# A nanobody against proteasome assembly chaperone 3

Our target is proteasome assembly chaperone 3 from leotiomyceta: MASAIQGHGSSSTPIEVSFPLPKAPQTNIHMQLRNNGTSLLLFLTTTTPESASSTPLGSFVYSMPNKSSPSNPYSTPLYTHSANLDFTTRLSKVLARKMNKPVYVGNSISFASAGMGGTVEEEMEGFRRIVEVVTGLAEKDKELANQ

Our starting nanobody, numbered sequentially along the chain, is: EVQLLESGGGLVQAGDSLRLSCAASGRTFSIKSMGWFRQAPGKEREFVAAIHFKYELMYYADSVKGRFTISRDNAKNTVYLQMNSLKPEDTAIYYCAASVSDLLTRLYNANEYDYWGQGTQVTVSS

Predicted starting complex, target first:
Amino acid sequence: MASAIQGHGSSSTPIEVSFPLPKAPQTNIHMQLRNNGTSLLLFLTTTTPESASSTPLGSFVYSMPNKSSPSNPYSTPLYTHSANLDFTTRLSKVLARKMNKPVYVGNSISFASAGMGGTVEEEMEGFRRIVEVVTGLAEKDKELANQ
Amino acid sequence: EVQLLESGGGLVQAGDSLRLSCAASGRTFSIKSMGWFRQAPGKEREFVAAIHFKYELMYYADSVKGRFTISRDNAKNTVYLQMNSLKPEDTAIYYCAASVSDLLTRLYNANEYDYWGQGTQVTVSS
Repeated sequence: MASAIQGHGSSSTPIEVSFPLPKAPQTNIHMQLRNNGTSLLLFLTTTTPESASSTPLGSFVYSMPNKSSPSNPYSTPLYTHSANLDFTTRLSKVLARKMNKPVYVGNSISFASAGMGGTVEEEMEGFRRIVEVVTGLAEKDKELANQ
Repeated sequence: EVQLLESGGGLVQAGDSLRLSCAASGRTFSIKSMGWFRQAPGKEREFVAAIHFKYELMYYADSVKGRFTISRDNAKNTVYLQMNSLKPEDTAIYYCAASVSDLLTRLYNANEYDYWGQGTQVTVSS
């Protein structure tokens, strides 16, 4: 059994997975996802074959559903890094809407160090894959109901 | 039916590396994920690593993170386990398993796998 340290006051075990970027397969996304029942906490970073150290501290953004305008979730940056703030904000808003709950996203992904240097296509495909993985992990697997 | 054949086991010293292979044959198009489990003498079978085919999601037991890497060669229907920095506690029979169910978070659970190989022995001395 893959073990995870249950945090004090937390009711859920975090899910840790990694997967290659669709357009830069030598670069892996490492994802930690924690569902606290009332909110979703997501951390993202990248590594490369040469990766010996973590990337710098990235952006951390909170978003929540907007009952008055469901297509426009509320969003508030909690910590900002200009290079990835826009990506992190858009991702947190999409996830808050799709998951219909508050979402925290901490993002240290570096597309500049990915295959083609962080092209628009690499970023768009990475974004899509992250959304697909999070929604799949949160909605389709019986494991979330049993553990 | 799906058949799984492990290879690459052996006797090595602590700190060495080994690469296990698991070749799938038969109705391989039905496989959605594959994983590696191990069983040491007198212990229960435990999860090591798994890969979900559609999104290439990779899962690892805490005891092997950073040392083991799972990968897949689609062209050959083969999954690999690269085992680096081996320790005596890694000594076990390693089993390959395959699931036809679309599992995303239950890949660590042996009961969710439909097909199993016969196992390959890995022994890490001193």

Every structure and binding outcome here is a computed prediction, with nothing measured.

Mutant 1. With E56W, M58F and Y108H, the binder is predicted to hold the target less tightly. In the starting design, our first incumbent, CDR2 lies along a target strand: Glu56 rests on the target's Pro20, while Met58 touches Ser18 and Phe19 and forms a backbone hydrogen bond with Ser18. Tyr108, in CDR3, has no steady partner. The mutant cannot be placed reliably, perhaps because two rings crowd the strand.

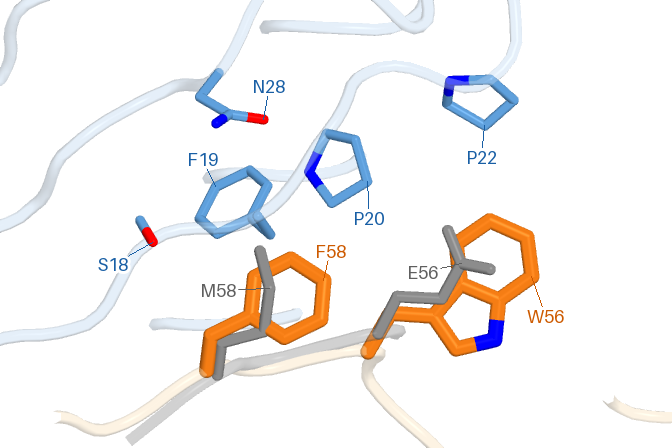
M58F and E56W near Ser18, Phe19 and Pro20, with old side chains gray, new ones orange and target residues blue. Here and below, any dashes link polar atoms that lie close in one sampled model; the text counts only contacts that most of the models share.

Mutant 2. Swapping in Y55H, L57D and Y108F should leave a much weaker binder. CDR2's Tyr55 leans on Glu132 and Val133 of the target helix, and Leu57 bridges the target's Phe19 and Val133. No dependable pose emerges. Burying aspartate in that greasy spot would be costly, though it cannot take all the blame.

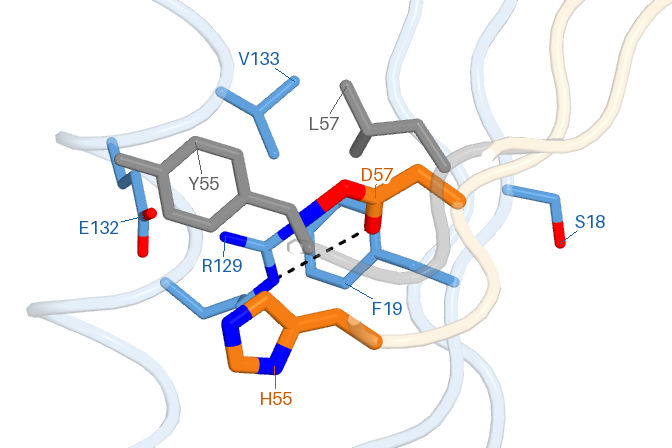
Y55H and L57D beside the target's Phe19, Glu132 and Val133.

Mutant 3. Y55A, R106N and Y108F: likely a poorer binder than the incumbent, with an uncertain pose. Neither CDR3 position has a steady contact to lose at this stage, so suspicion falls on Ala55, too short to cover the helix as tyrosine does.

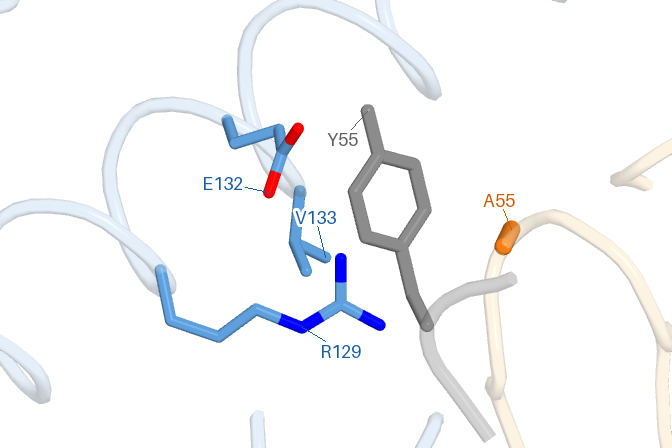
Y55A with the target's Arg129, Glu132 and Val133.

Mutant 4. With L57Y, Y59F and L104F, predicted binding is far weaker. In the incumbent, CDR2's Tyr59 lies against the target's Val17, and CDR3's Leu104 against Gly136, Leu137 and Lys140. The model finds no convincing placement. Both leucines become rings, so shape may matter here beyond hydrophobicity.

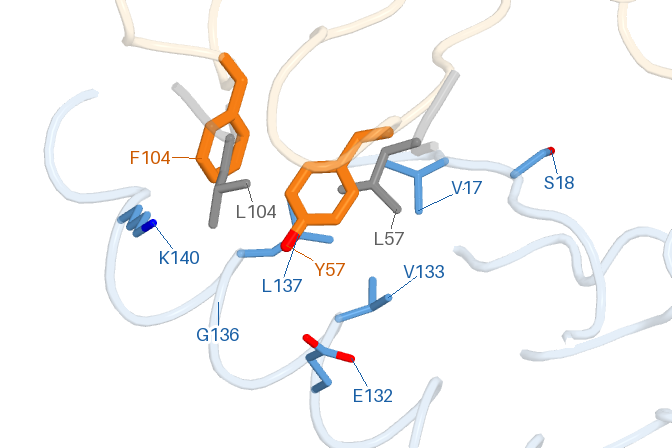
L57Y and L104F among the target's Val17, Val133, Gly136 and Leu137.

Mutant 5. Swapping in Y59G, L104W and R106Y is expected to weaken binding greatly, and the pose is unresolved. Glycine removes the side chain covering the target's Val17, while tryptophan may be too big for Leu104's seat on the helix.

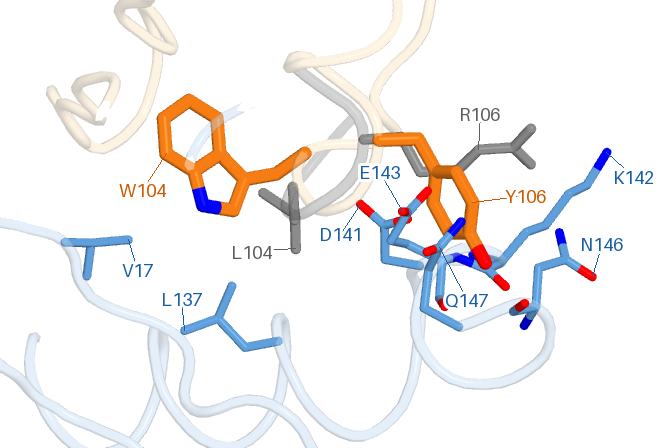
L104W and R106Y, overlaid on the incumbent's pose, near the target's Val17, Leu137 and Asp141.

Mutant 6. M58P, Y59T and R106K: likely a far poorer binder, with no trustworthy structure. Proline lacks a backbone NH and restricts the chain, which could spoil position 58's pairing with the target's Ser18. Threonine also offers Val17 less surface than tyrosine.

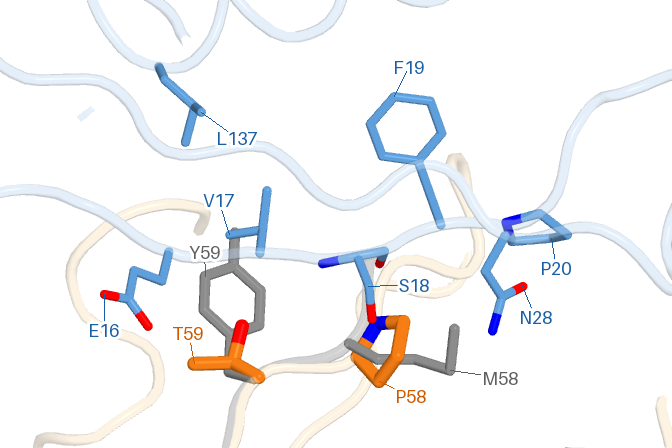
M58P and Y59T, overlaid on the incumbent's pose, along the target's Val17, Ser18 and Phe19.

Mutant 7. With M58K, R106G and Y108F, the modelled grip loosens and the placement is doubtful. Only Met58 touches the target steadily beforehand. Lysine could keep its backbone bond but brings a charge near the target's Phe19; glycine may also make CDR3 floppier.

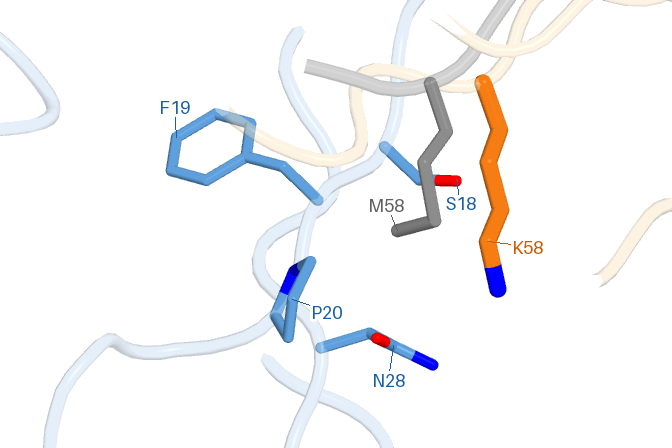
M58K beside the target's Ser18, Phe19 and Pro20.

Mutant 8. Swapping in Y55F, Y59F and T105I gives a much weaker predicted binder. These substitutions look mild, yet each removes a hydroxyl, and no reliable pose survives. CDR3's Thr105 touches the target's Leu137 and hydrogen-bonds to Asp141, a bond isoleucine's side chain cannot make. We cannot tell which loss matters most.

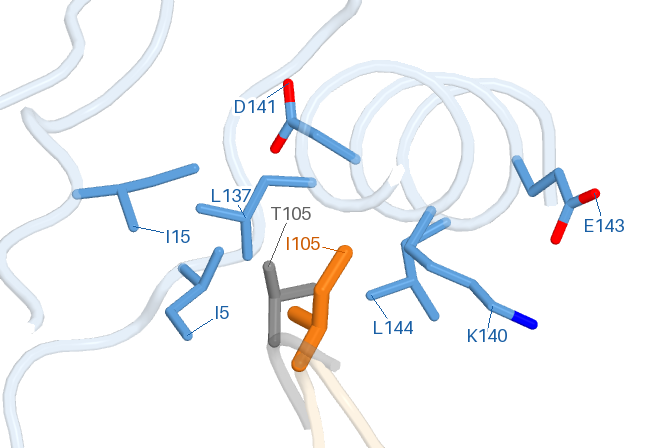
T105I near the target's Leu137, Lys140 and Asp141.

Mutant 9. T105N, Y108P and N111D, all in CDR3: likely a better binder, and our new incumbent. The contacts do not explain it. Asn105 gives up the bond to the target's Asp141 and merely grazes Lys140, Leu104 loses Gly136, and positions 108 and 111 have no steady partner before or after. Proline might stiffen the loop helpfully.

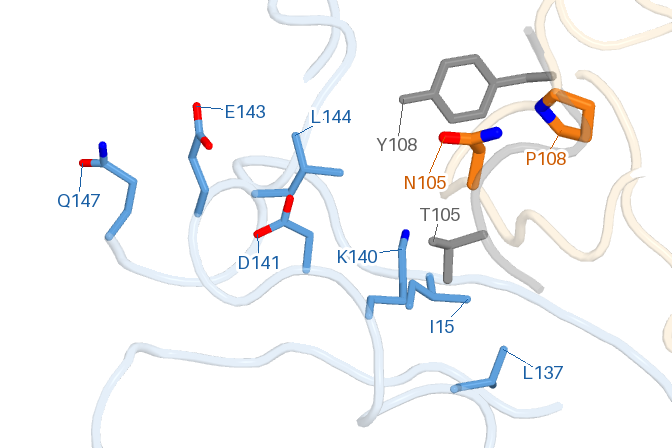
T105N and Y108P with the target's Leu137, Lys140 and Asp141.

Mutant 10. With H52Y, L103R and N105E, the binder is predicted to hold more tightly, so we carry all three forward. Arg103 forms a salt bridge with the target's Glu143, where leucine had no steady contact, and Glu105 turns the brush with Lys140 into another. Leu57 gains Val17 and Leu104 regains Gly136, while position 52 in CDR2 remains without a partner. Matching charges plausibly help, though no substitution is tested alone.

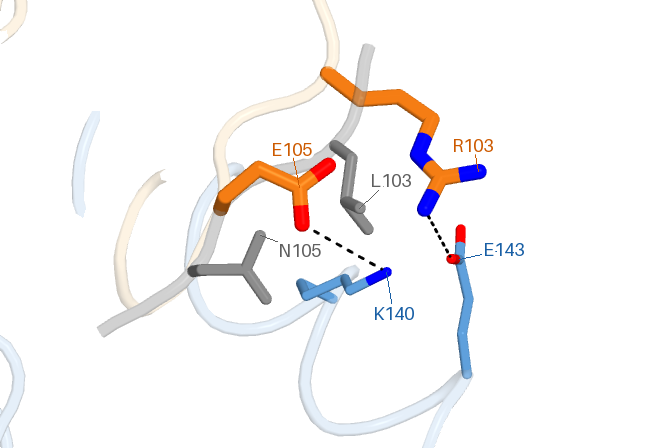
N105E and L103R with the target's Lys140 and Glu143.

Mutant 11. Swapping in L57P, R103L and E105S should leave a far weaker binder, and it cannot be docked with confidence. Both new salt bridges lose their charged side chains. Proline also replaces a leucine that touches the target's Val17, Phe19 and Val133, and may distort CDR2.

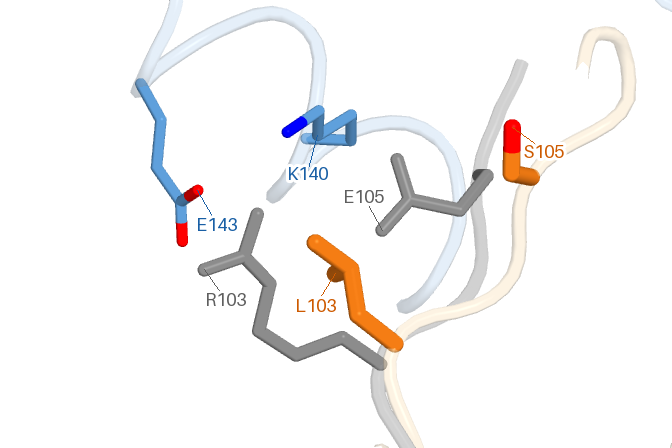
E105S and R103L, overlaid on the incumbent's pose, by the target's Lys140 and Glu143.

Mutant 12. Y59F, L104I and R106K: likely a far poorer binder. Phe59 still meets the target's Val17, but Ile104 loses Gly136 and only skims Leu137 and Lys140. In this incumbent, Arg106 touches Ile15, hydrogen-bonds to the Thr13 backbone and forms a salt bridge with Asp141; lysine keeps only the first two. Isoleucine's branch near the backbone may fit the helix badly.

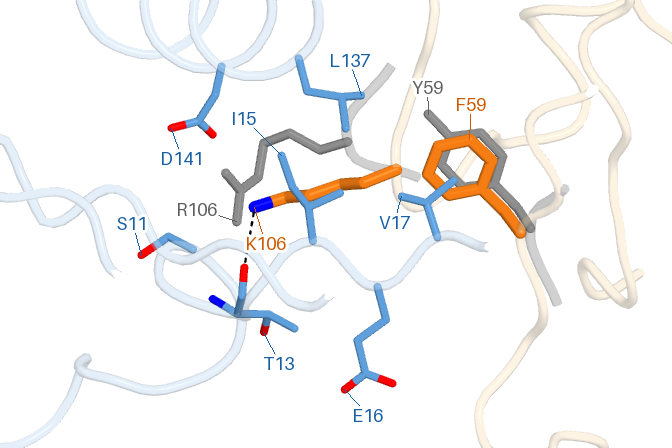
R106K and Y59F near the target's Thr13, Ile15, Val17 and Asp141.

Mutant 13. With M58Q, E105S and R106G, computed binding weakens. Gln58 preserves both the backbone bond and the side contact with the target's Ser18, so the damage more likely lies in CDR3. There Ser105 loses the bridge to Lys140, Gly106 loses all of arginine's contacts, and Leu104 slips off Leu137.

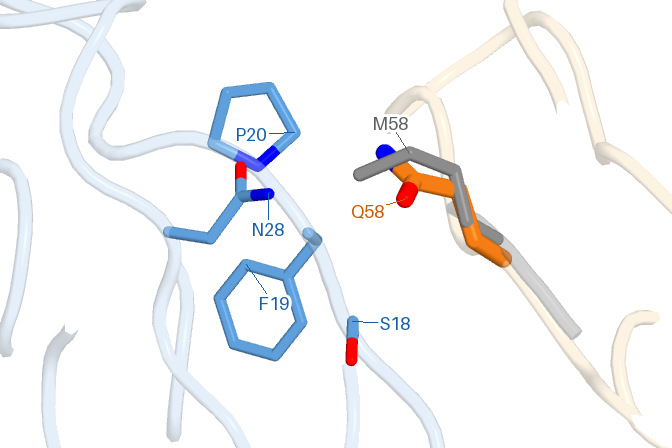
M58Q beside the target's Ser18, Phe19 and Pro20.

Mutant 14. Swapping in E56L, E105K and R106Q leaves a weaker predicted binder. Leu56 still rests on the target's Pro20. Lys105 replaces an attraction to Lys140 with a like charge and just brushes Leu137. Gln106 keeps Ile15 but loses Thr13, and offers Asp141 only a hydrogen bond. Poorer charge matching is a reasonable reading.

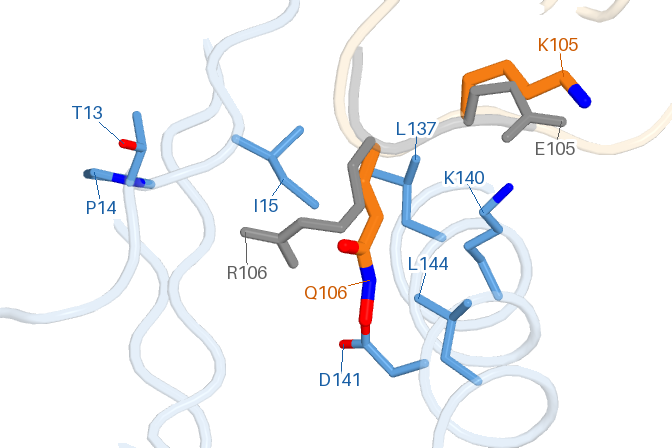
R106Q and E105K near the target's Ile15, Leu137, Lys140 and Asp141.

Mutant 15. M58W, R103K and R106G: likely a far poorer binder, with no settled pose. Lys103 keeps the charge that suits the target's Glu143, but with less reach. Glycine again strips position 106 of its side chain, and tryptophan may crowd the strand at Ser18.

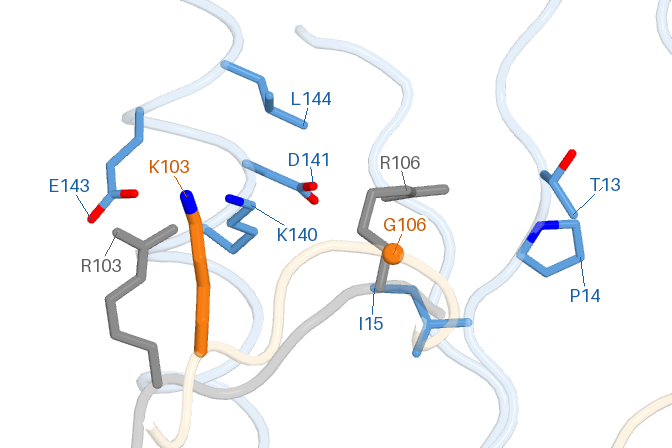
R106G and R103K, overlaid on the incumbent's pose, near the target's Ile15, Asp141 and Glu143.

Mutant 16. With Y55R, E105F and R106K, the expected affinity falls sharply and the pose is unreliable. The incumbent's Tyr55 covers the target's Arg129, Glu132 and Val133. Arginine might pair with Glu132, but it loses the ring and risks repulsion from Arg129. Phe105 cannot form the salt bridge with Lys140.

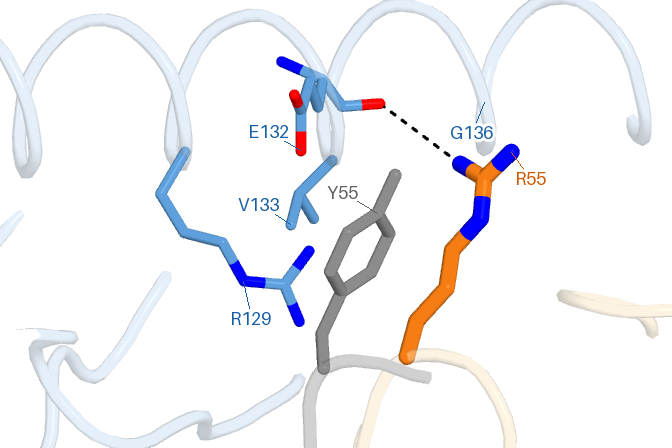
Y55R with the target's Arg129, Glu132 and Val133.

Mutant 17. Swapping in F29S and S33G in CDR1, with A110R in CDR3, gives a stronger predicted binder, which becomes the incumbent. None of these positions touches the target steadily, before or after. Glu105 even loses its bridge to Lys140, and Arg106 lets go of Thr13 and Ile15. The contacts leave the gain unexplained; an effect on loop shape is possible.

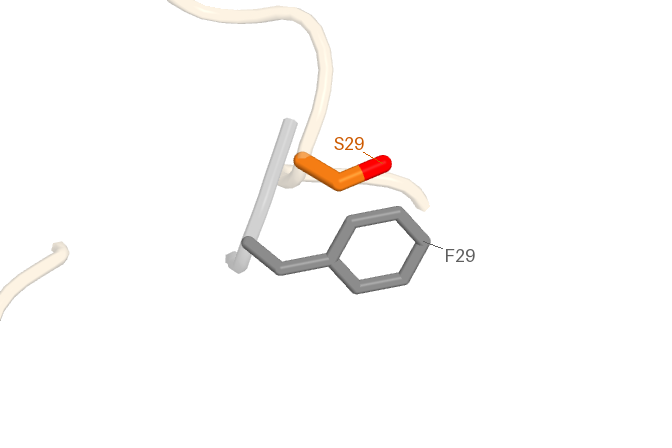
F29S, with no target residue close enough to draw.

Mutant 18. Y55N, Y59H and L104Q: likely a far poorer binder, and one the model cannot place securely. Smaller or more polar side chains replace those covering the target's Val133, Val17 and Leu137, which probably removes much of the hydrophobic contact.

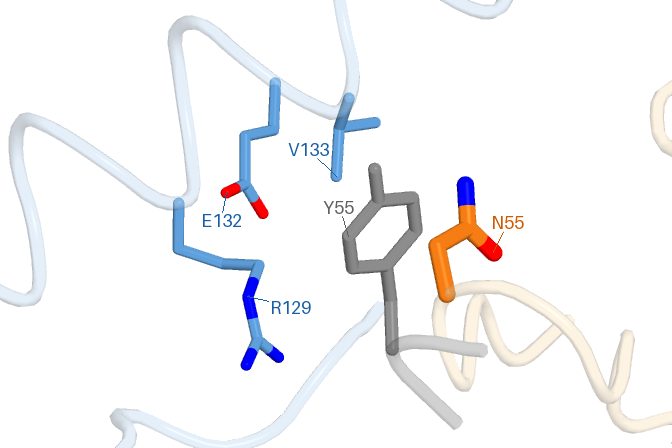
Y55N beside the target's Arg129, Glu132 and Val133.

The best design overall is mutant 17. It carries F29S, S33G, H52Y, L103R, T105E, Y108P, A110R and N111D, has a confidently modelled interface, and is predicted to bind far better than the start.

Its sequence is: EVQLLESGGGLVQAGDSLRLSCAASGRTSSIKGMGWFRQAPGKEREFVAAIYFKYELMYYADSVKGRFTISRDNAKNTVYLQMNSLKPEDTAIYYCAASVSDRLERLPNRDEYDYWGQGTQVTVSS

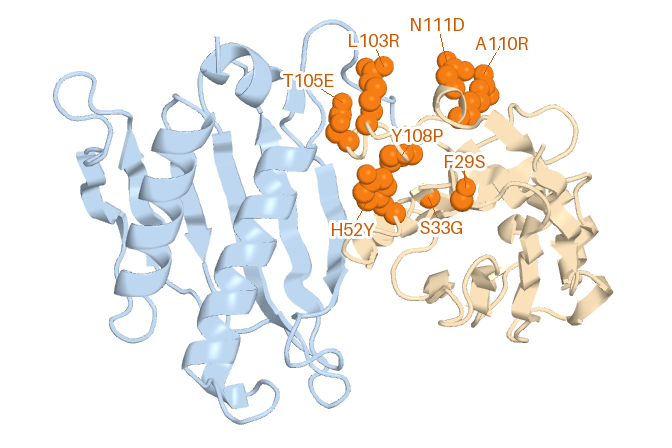
The whole final complex, with the target pale blue, the binder pale orange and the side chains that differ from the start as orange spheres.

So what does this target want? The predictions favor a binder that spans its strand at Glu16 to Pro20 and its helix at Arg129 to Leu137. On the binder, that means Tyr55 over Arg129, Glu132 and Val133, Leu57 between Phe19 and Val133, Tyr59 on Val17, and Leu104 on Gly136 and Leu137. Every mutant altering one of these four fares worse, even with conservative replacements, although other substitutions always come along.

Along the strand, the models favor Glu56 against Pro20 and a flexible residue such as Met58 whose backbone can pair with Ser18. The framework's Lys65 forms a salt bridge with the target's Glu16, while the binder's Asp62 sits near that same negative charge, an untested liability.

In CDR3, the favored design has Arg103, Glu105 and Arg106, complementing the target's Glu143, Lys140 and Asp141. Those salt bridges look secondary, since none is steady in the final model, where Glu105 rests on Leu137. The predictions argue against proline or bulky rings at binder positions 57 and 58, against reshaping Leu104, and against trading the hydrophobic contacts for polar ones. They leave more room in the surrounding loop positions, where changes accompany every improvement.